Interviewer: Which surface of the target does the binder cover?

Designer: It lies across a strand, the neighboring loops and the start of a helix in a cystatin domain-containing protein from Oppiella nova, and reaches toward the N-terminal segment. All structures and binding effects here are inferred by computation, not observed.

Interviewer: The target sequence is: MNTYIVLSLLFVGLNAFPMTTPDSDSVGDVKDVDPNQPEVKEAISFAFNVIHSSIDSTHAIAMGKVLKAQSQVVSGEKFYITLEVNETDCAKHVTDLKPCKVIRSEVCTSVVLSRHWDPTDKNQILSFSCNGI

The starting design, an 85-residue minibinder, is: SEEEIIEAIKENFEKYKKEGKLAFFIVGLVGNAEKALASERAREKLRELATEIPKSFIERVVKRFAKSEEIYRRIMRALYPDEAQ

Modelled complex:
Amino acid sequence: MNTYIVLSLLFVGLNAFPMTTPDSDSVGDVKDVDPNQPEVKEAISFAFNVIHSSIDSTHAIAMGKVLKAQSQVVSGEKFYITLEVNETDCAKHVTDLKPCKVIRSEVCTSVVLSRHWDPTDKNQILSFSCNGI
Amino acid sequence: SEEEIIEAIKENFEKYKKEGKLAFFIVGLVGNAEKALASERAREKLRELATEIPKSFIERVVKRFAKSEEIYRRIMRALYPDEAQ
């Protein structure tokens, strides 16, 4: 195959998948997602773990209901998560939280960027906020 | 040609994977579905590469960016033929 044909194949490759290279990270609208889909559930668990680590309490903290999960396609997937974070009547070191009773509940929001194909840097927290805890 | 399309698929996948932007590979597939799905060898290559990306994420992106239900179904059947809808 001569040189012009090889170069044409390389440029065809770039043109075969037309990609707008927007200045913004956003390429689609924010849409509701099923919080039970595996990678969505993983992002929610990641967000909860980050929020949990920010809480200074003598009580065990548990994830409550996921009130809202939305996502937006960017370079990967950006999640907008709203969840309840529950302070329980159990001591912090207790590992089985099923018998624990909720004594206080707070709503937290978080934004997670996920690159689902990258096992070494899959999730990162972009922001989170909680009321009162 | 078929060979040109297969090479383009491979090159774009490696480019976006290296850049941490594989979502853009899927968006590009949707925009070029007629070419990318034209041959069995191209479809076979796409199925191979798709194993590196969770199916549910591919499904969400294709659903959001496909201009019609027909394009969505064509892509999903090509990538996941054992799960024909």

The first trial is G28→D, in the binder's second helix, where the glycine has no steady target contact. True or false: it strengthens binding.

Designer: True, predicted binding improves. The aspartate grazes target M19 and the pose shifts. So light a contact explains little, though a side chain here may help settle the binder against that loop. This variant becomes the current lead.

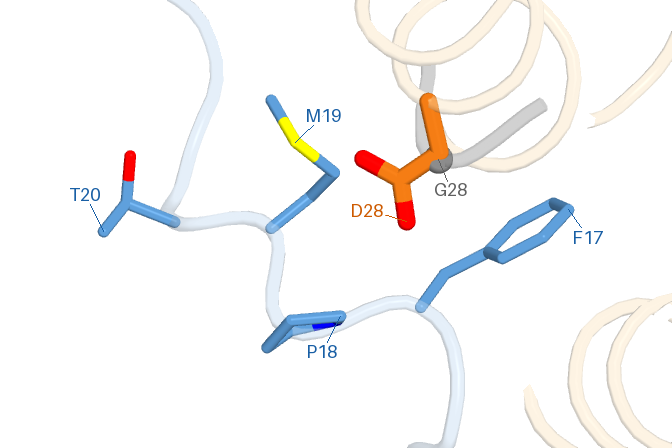
G28→D is shown near target F17, M19 and T20, with the old side chain gray, the new one orange and target residues blue. Throughout, dashed lines are the polar contacts of just the one model drawn; the text goes by what most predictions agree on, which may be fewer bonds.

Interviewer: Next come L22→H in the second helix and F65→S in the fourth. The leucine rests on target W117, the phenylalanine on target V73. Gain, loss or neutral?

Designer: A large predicted loss, with no reliable pose. Both mutations make a hydrophobic contact polar, which probably costs packing, but their effects can't be separated.

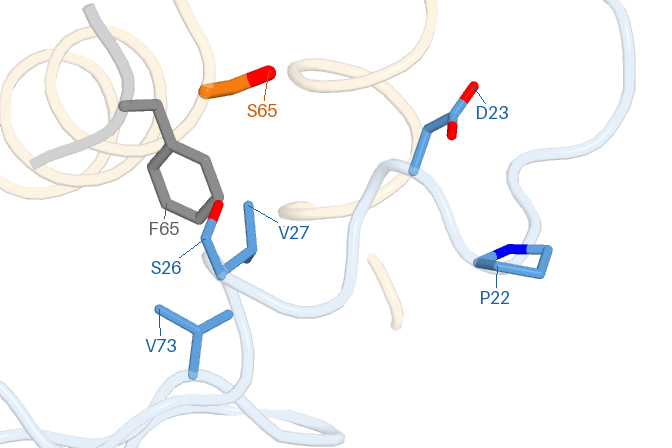
F65→S is shown with target P22, V27 and V73.

Interviewer: Take L22→I with F65→W, replacing those same contacts with target W117 and V73. Harmful or helpful?

Designer: Very harmful in the model, which again can't place the binder confidently. Both side chains remain hydrophobic, so shape probably matters at one site or both: isoleucine branches nearer the backbone, and tryptophan needs more room.

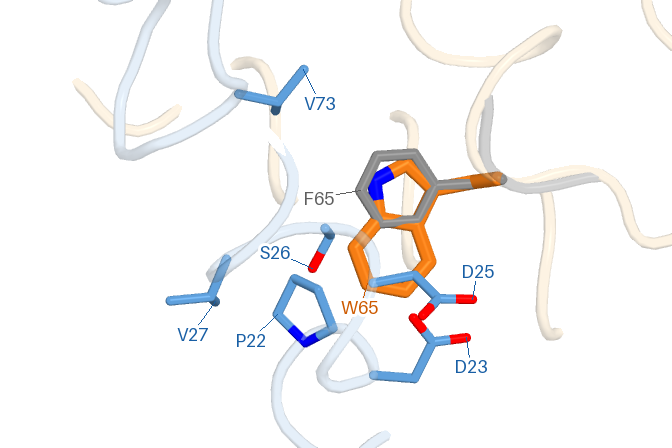
F65→W is laid onto the earlier pose, near target V27 and V73.

Interviewer: Binder D28 lightly touches target M19. Would D28→I compromise the hold?

Designer: Yes, the predicted hold weakens. Isoleucine lies against target F17 and M19, yet the added contact doesn't pay. Perhaps this loop, with its exposed backbone, suits a polar group better. The aspartate stays.

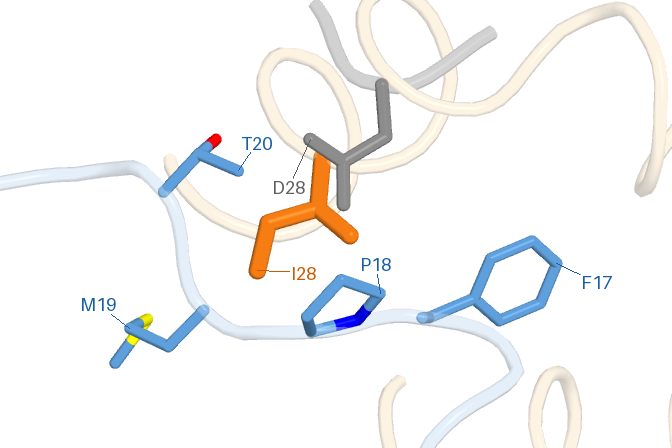
D28→I is shown with target F17, M19 and T20.

Interviewer: R60, in the binder's fourth helix, hydrogen-bonds to target Q37 and forms salt bridges with E39 and E77. Does R60→K weaken binding?

Designer: Yes, predicted binding falls sharply, and no dependable pose emerges. Lysine keeps the charge, but its single amino group probably can't span the partners that arginine's broad guanidinium group reaches.

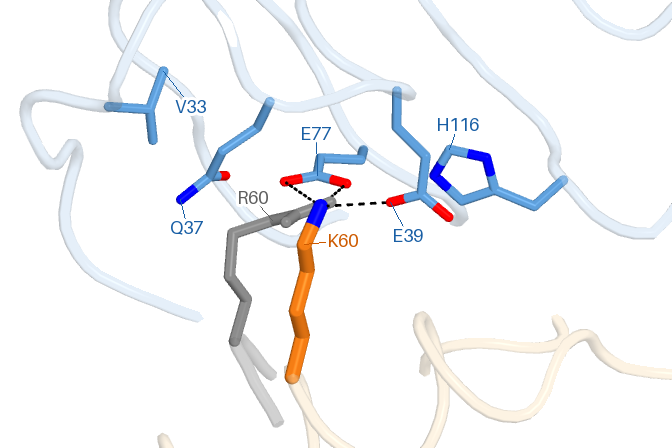
R60→K is shown with target Q37, E39 and E77.

Interviewer: F24, in the binder's second helix, sits against target P22, V74 and S75. True or false: F24→L strengthens binding.

Designer: True, computed binding improves. Leucine only brushes target V74, and the pose shifts. A smaller nonpolar side chain may let the rest of the binder seat better. The mutation joins D28 in the current lead.

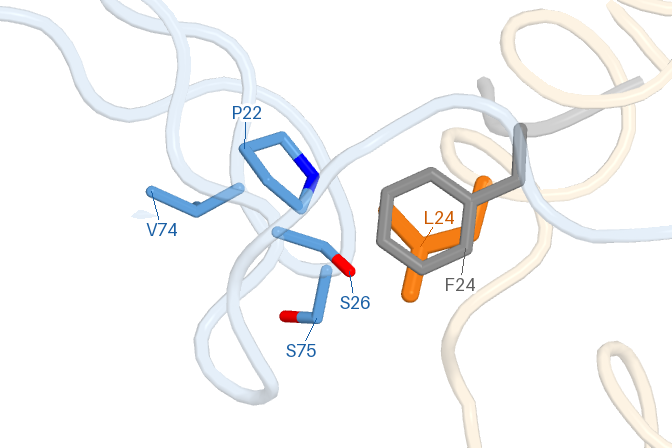
F24→L is shown with target P22, V74 and S75.

Interviewer: In the same helix, L29 skims target F17 and A36 rests against it. How would you label L29→V with A36→E?

Designer: A large predicted loss, without a trustworthy pose. Glutamate brings charge beside an aromatic ring, while valine is shorter and less suited to a helix. Either could be responsible.

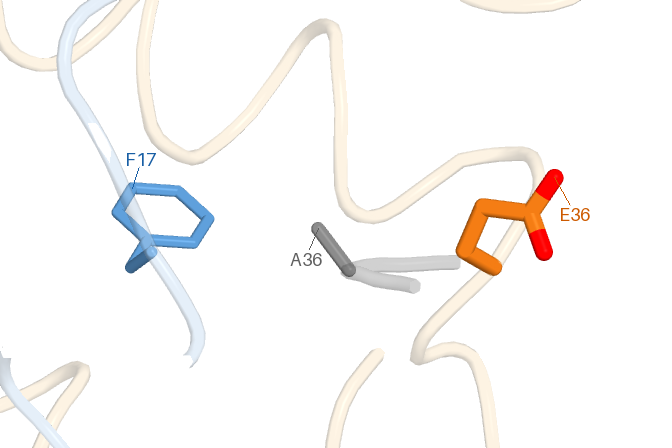
A36→E is laid onto the earlier pose beside target F17.

Interviewer: Binder K21, at the start of that helix, leans on target S75. Is K21→I harmful or helpful?

Designer: Strongly harmful, by prediction. Isoleucine still meets S75, and binder A23 gains contact with target W117, so the contacts don't explain the drop. A flexible, charged side chain may simply suit this spot better.

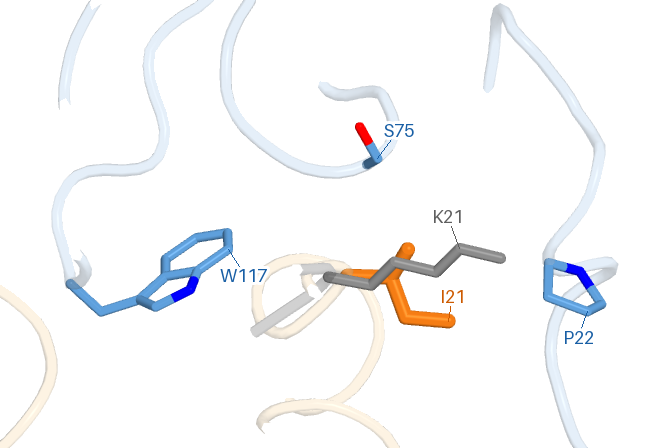
K21→I is shown with target P22, S75 and W117.

Interviewer: Binder D28 now lies against target F17 and M19, while binder G31 has no steady contact. Would D28→G with G31→A compromise the hold?

Designer: Yes, the modelled hold loosens. Neither new residue keeps in touch with the target. Losing the aspartate is a plausible cause, given the first trial, although the alanine's share is unknown.

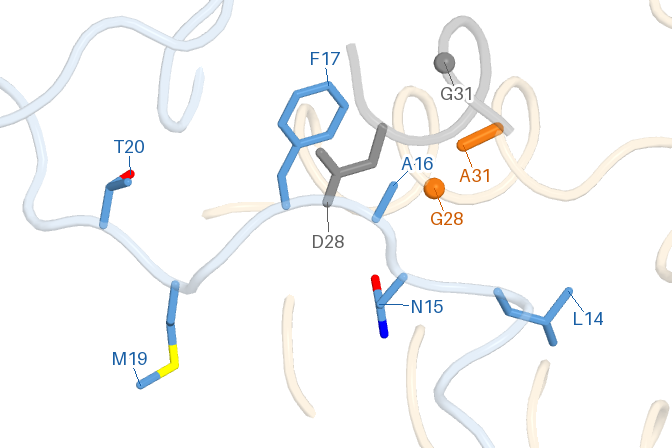
D28→G and G31→A are shown near target F17, M19 and T20.

Interviewer: Does G31→S alone, replacing that noncontacting binder glycine, weaken binding?

Designer: No, predicted binding looks unaffected. Serine finds no steady partner either, perhaps being too short. Elsewhere, binder V61 gains contact with target V73 and binder P54 loses target E39. The current lead keeps its glycine.

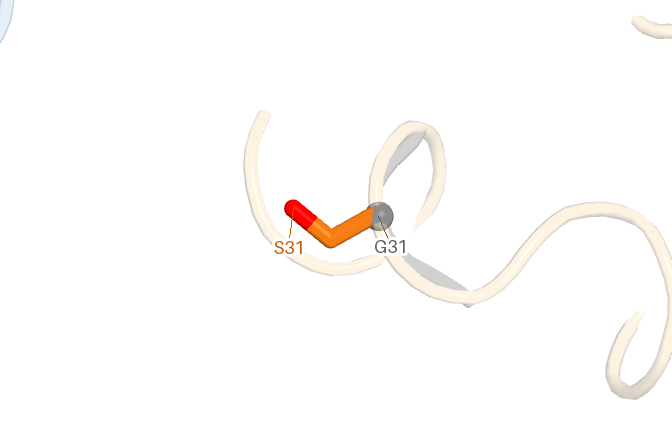
G31→S is shown with the old binder laid onto the new pose and no target residue close enough to draw.

Interviewer: Binder L24 just grazes target V74. True or false: L24→K strengthens binding.

Designer: False; predicted binding gets much weaker. That is despite a salt bridge from the lysine to target D25, and new contacts from binder A23 and V61 to target S75 and V73. An exposed ion pair may be poor compensation for putting charge where a compact nonpolar group fits.

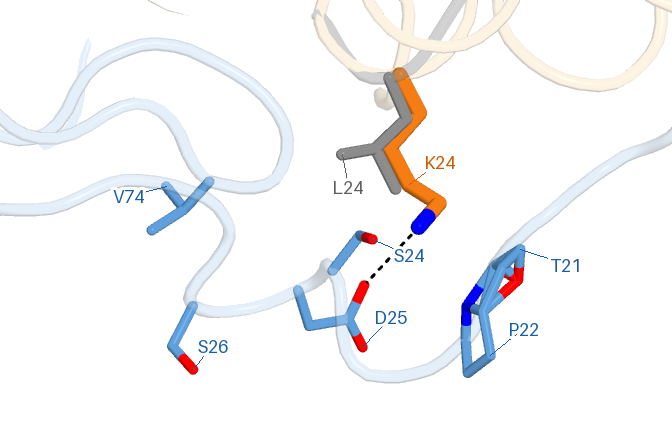
L24→K is shown with target P22, D25 and V74.

Interviewer: E11, in the binder's first helix, has no lasting target contact. Is E11→D a gain, a loss or neutral?

Designer: Neutral in the prediction. Aspartate makes no steady contact either, though binder I9 picks up target F17. Shortening an acid that has no partner probably matters little, and the mutation isn't kept.

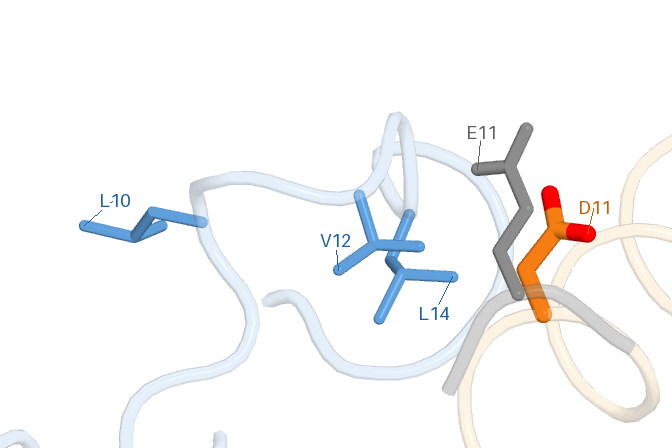
E11→D is shown near target L10, V12 and L14.

Interviewer: R64, in the binder's fourth helix, lies along target K31 and hydrogen-bonds to target S71, including its backbone. Is R64→N harmful or helpful?

Designer: It is predicted to be very harmful. The pose shifts, and asparagine makes only glancing contact with target G28, D29, K31 and V73. It seems too short to keep the hydrogen bonds to the strand.

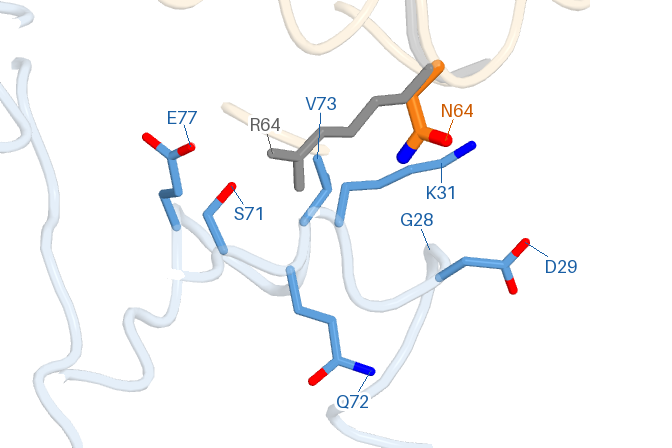
R64→N is shown with target G28, D29, K31, S71 and V73.

Interviewer: Binder D28 touches target F17 and M19, and P54, in a binder loop, touches target E39 and H116. Would D28→Y with P54→D compromise the hold?

Designer: Yes, severely in the model, which finds no convincing pose. Tyrosine may crowd the target loop, while the new aspartate gives up proline's rigidity and could repel E39. This pair doesn't tell us which matters more.

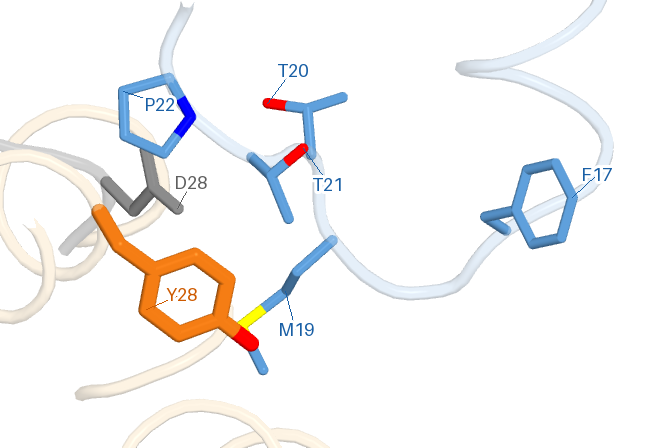
D28→Y is shown with target F17, M19 and T20.

Interviewer: Now take G31→K with A36→L in the binder's second helix. The glycine has no steady contact, and the alanine meets target F17. Does the pair weaken binding?

Designer: No, it strengthens predicted binding. Lysine brushes target T20, and leucine sits against F17. Binder I9 also gains F17, and binder N12 and K15 gain target M19, while binder P54 loses target E39. Fuller packing around F17 and M19 is a plausible reason, but neither mutation can take the credit alone. Both enter the current lead.

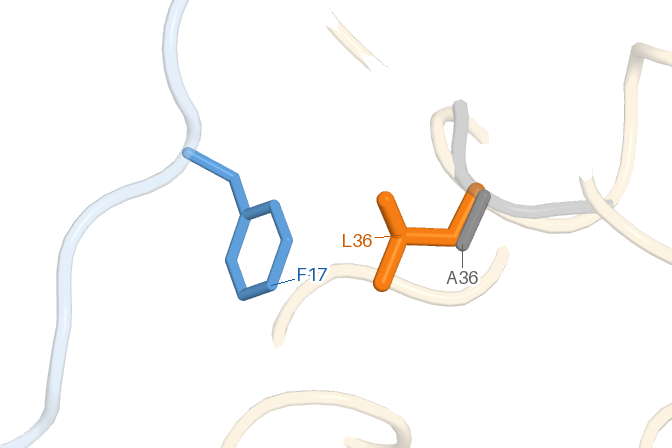
A36→L is shown beside target F17.

Interviewer: The binder's neighboring K35 makes faint contact with target N15 and A16. True or false: K35→Y strengthens binding.

Designer: False; computed binding is essentially unchanged. Tyrosine rests on target A16 and hydrogen-bonds to its backbone, but that may only replace a bond the backbone would make with water. The lysine stays.

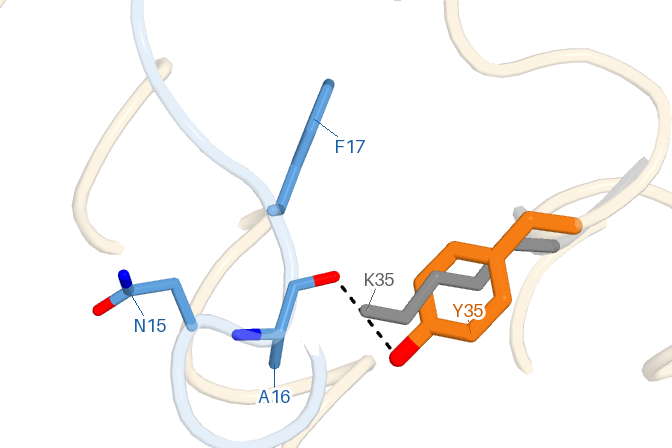
K35→Y is shown with target N15, A16 and F17.

Interviewer: Binder P54 sits against target H116. How would you label P54→M?

Designer: A large predicted loss, and the binder's placement becomes uncertain. Proline probably holds the loop before the fourth helix in shape, which a flexible methionine can't do. That would also fit the earlier variant containing P54→D.

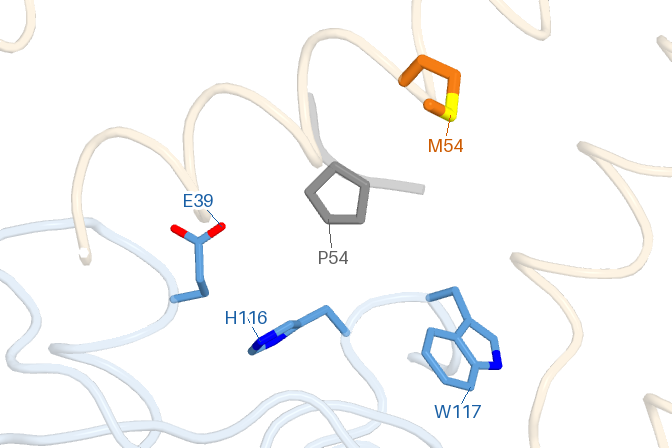
P54→M is laid onto the earlier pose, near target E39, H116 and W117.

Interviewer: Which design is best overall?

Designer: The one carrying F24→L, G28→D, G31→K and A36→L. It is predicted to bind far better than the start, with a confidently modelled interface.

Its sequence is: SEEEIIEAIKENFEKYKKEGKLALFIVDLVKNAEKLLASERAREKLRELATEIPKSFIERVVKRFAKSEEIYRRIMRALYPDEAQ

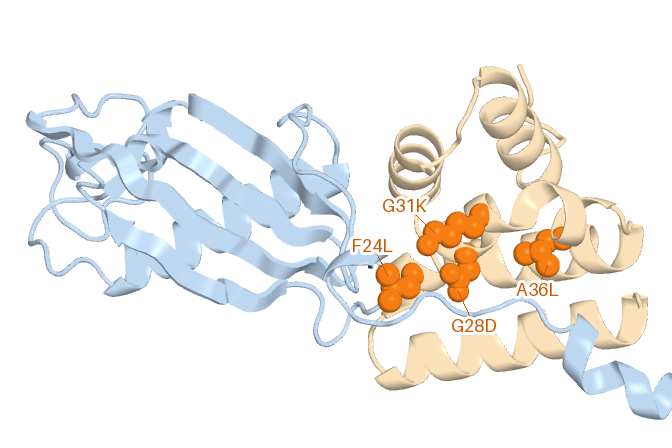
The whole final complex has the target in pale blue, the binder in pale orange and the side chains that differ from the start as orange spheres.

Interviewer: So what does this target want from a binder?

Designer: The predictions favor two arginines on the fourth helix: R60 for target Q37, E39 and E77, and R64 for target S71. They favor proline at binder position 54, beside target H116, and lysine over isoleucine at 21, beside target S75. Binder L22 and F65 supply hydrophobic contacts with target W117 and V73 and look best retained, though they were only changed together.

Around target F17, the predictions favor a mostly nonpolar cradle, including binder A8, I9, F25 and L36, with L36 supported only alongside binder K31. Binder position 28 prefers aspartate, which in the final model hydrogen-bonds to target T20, and position 24 prefers leucine to phenylalanine or lysine.

They argue against shortening the arginines, loosening the proline loop, or putting charge at 24 or hydrophobic bulk at 28. They also warn against trusting a new contact on its own, since an added salt bridge or hydrogen bond can leave predicted binding no better, or much worse.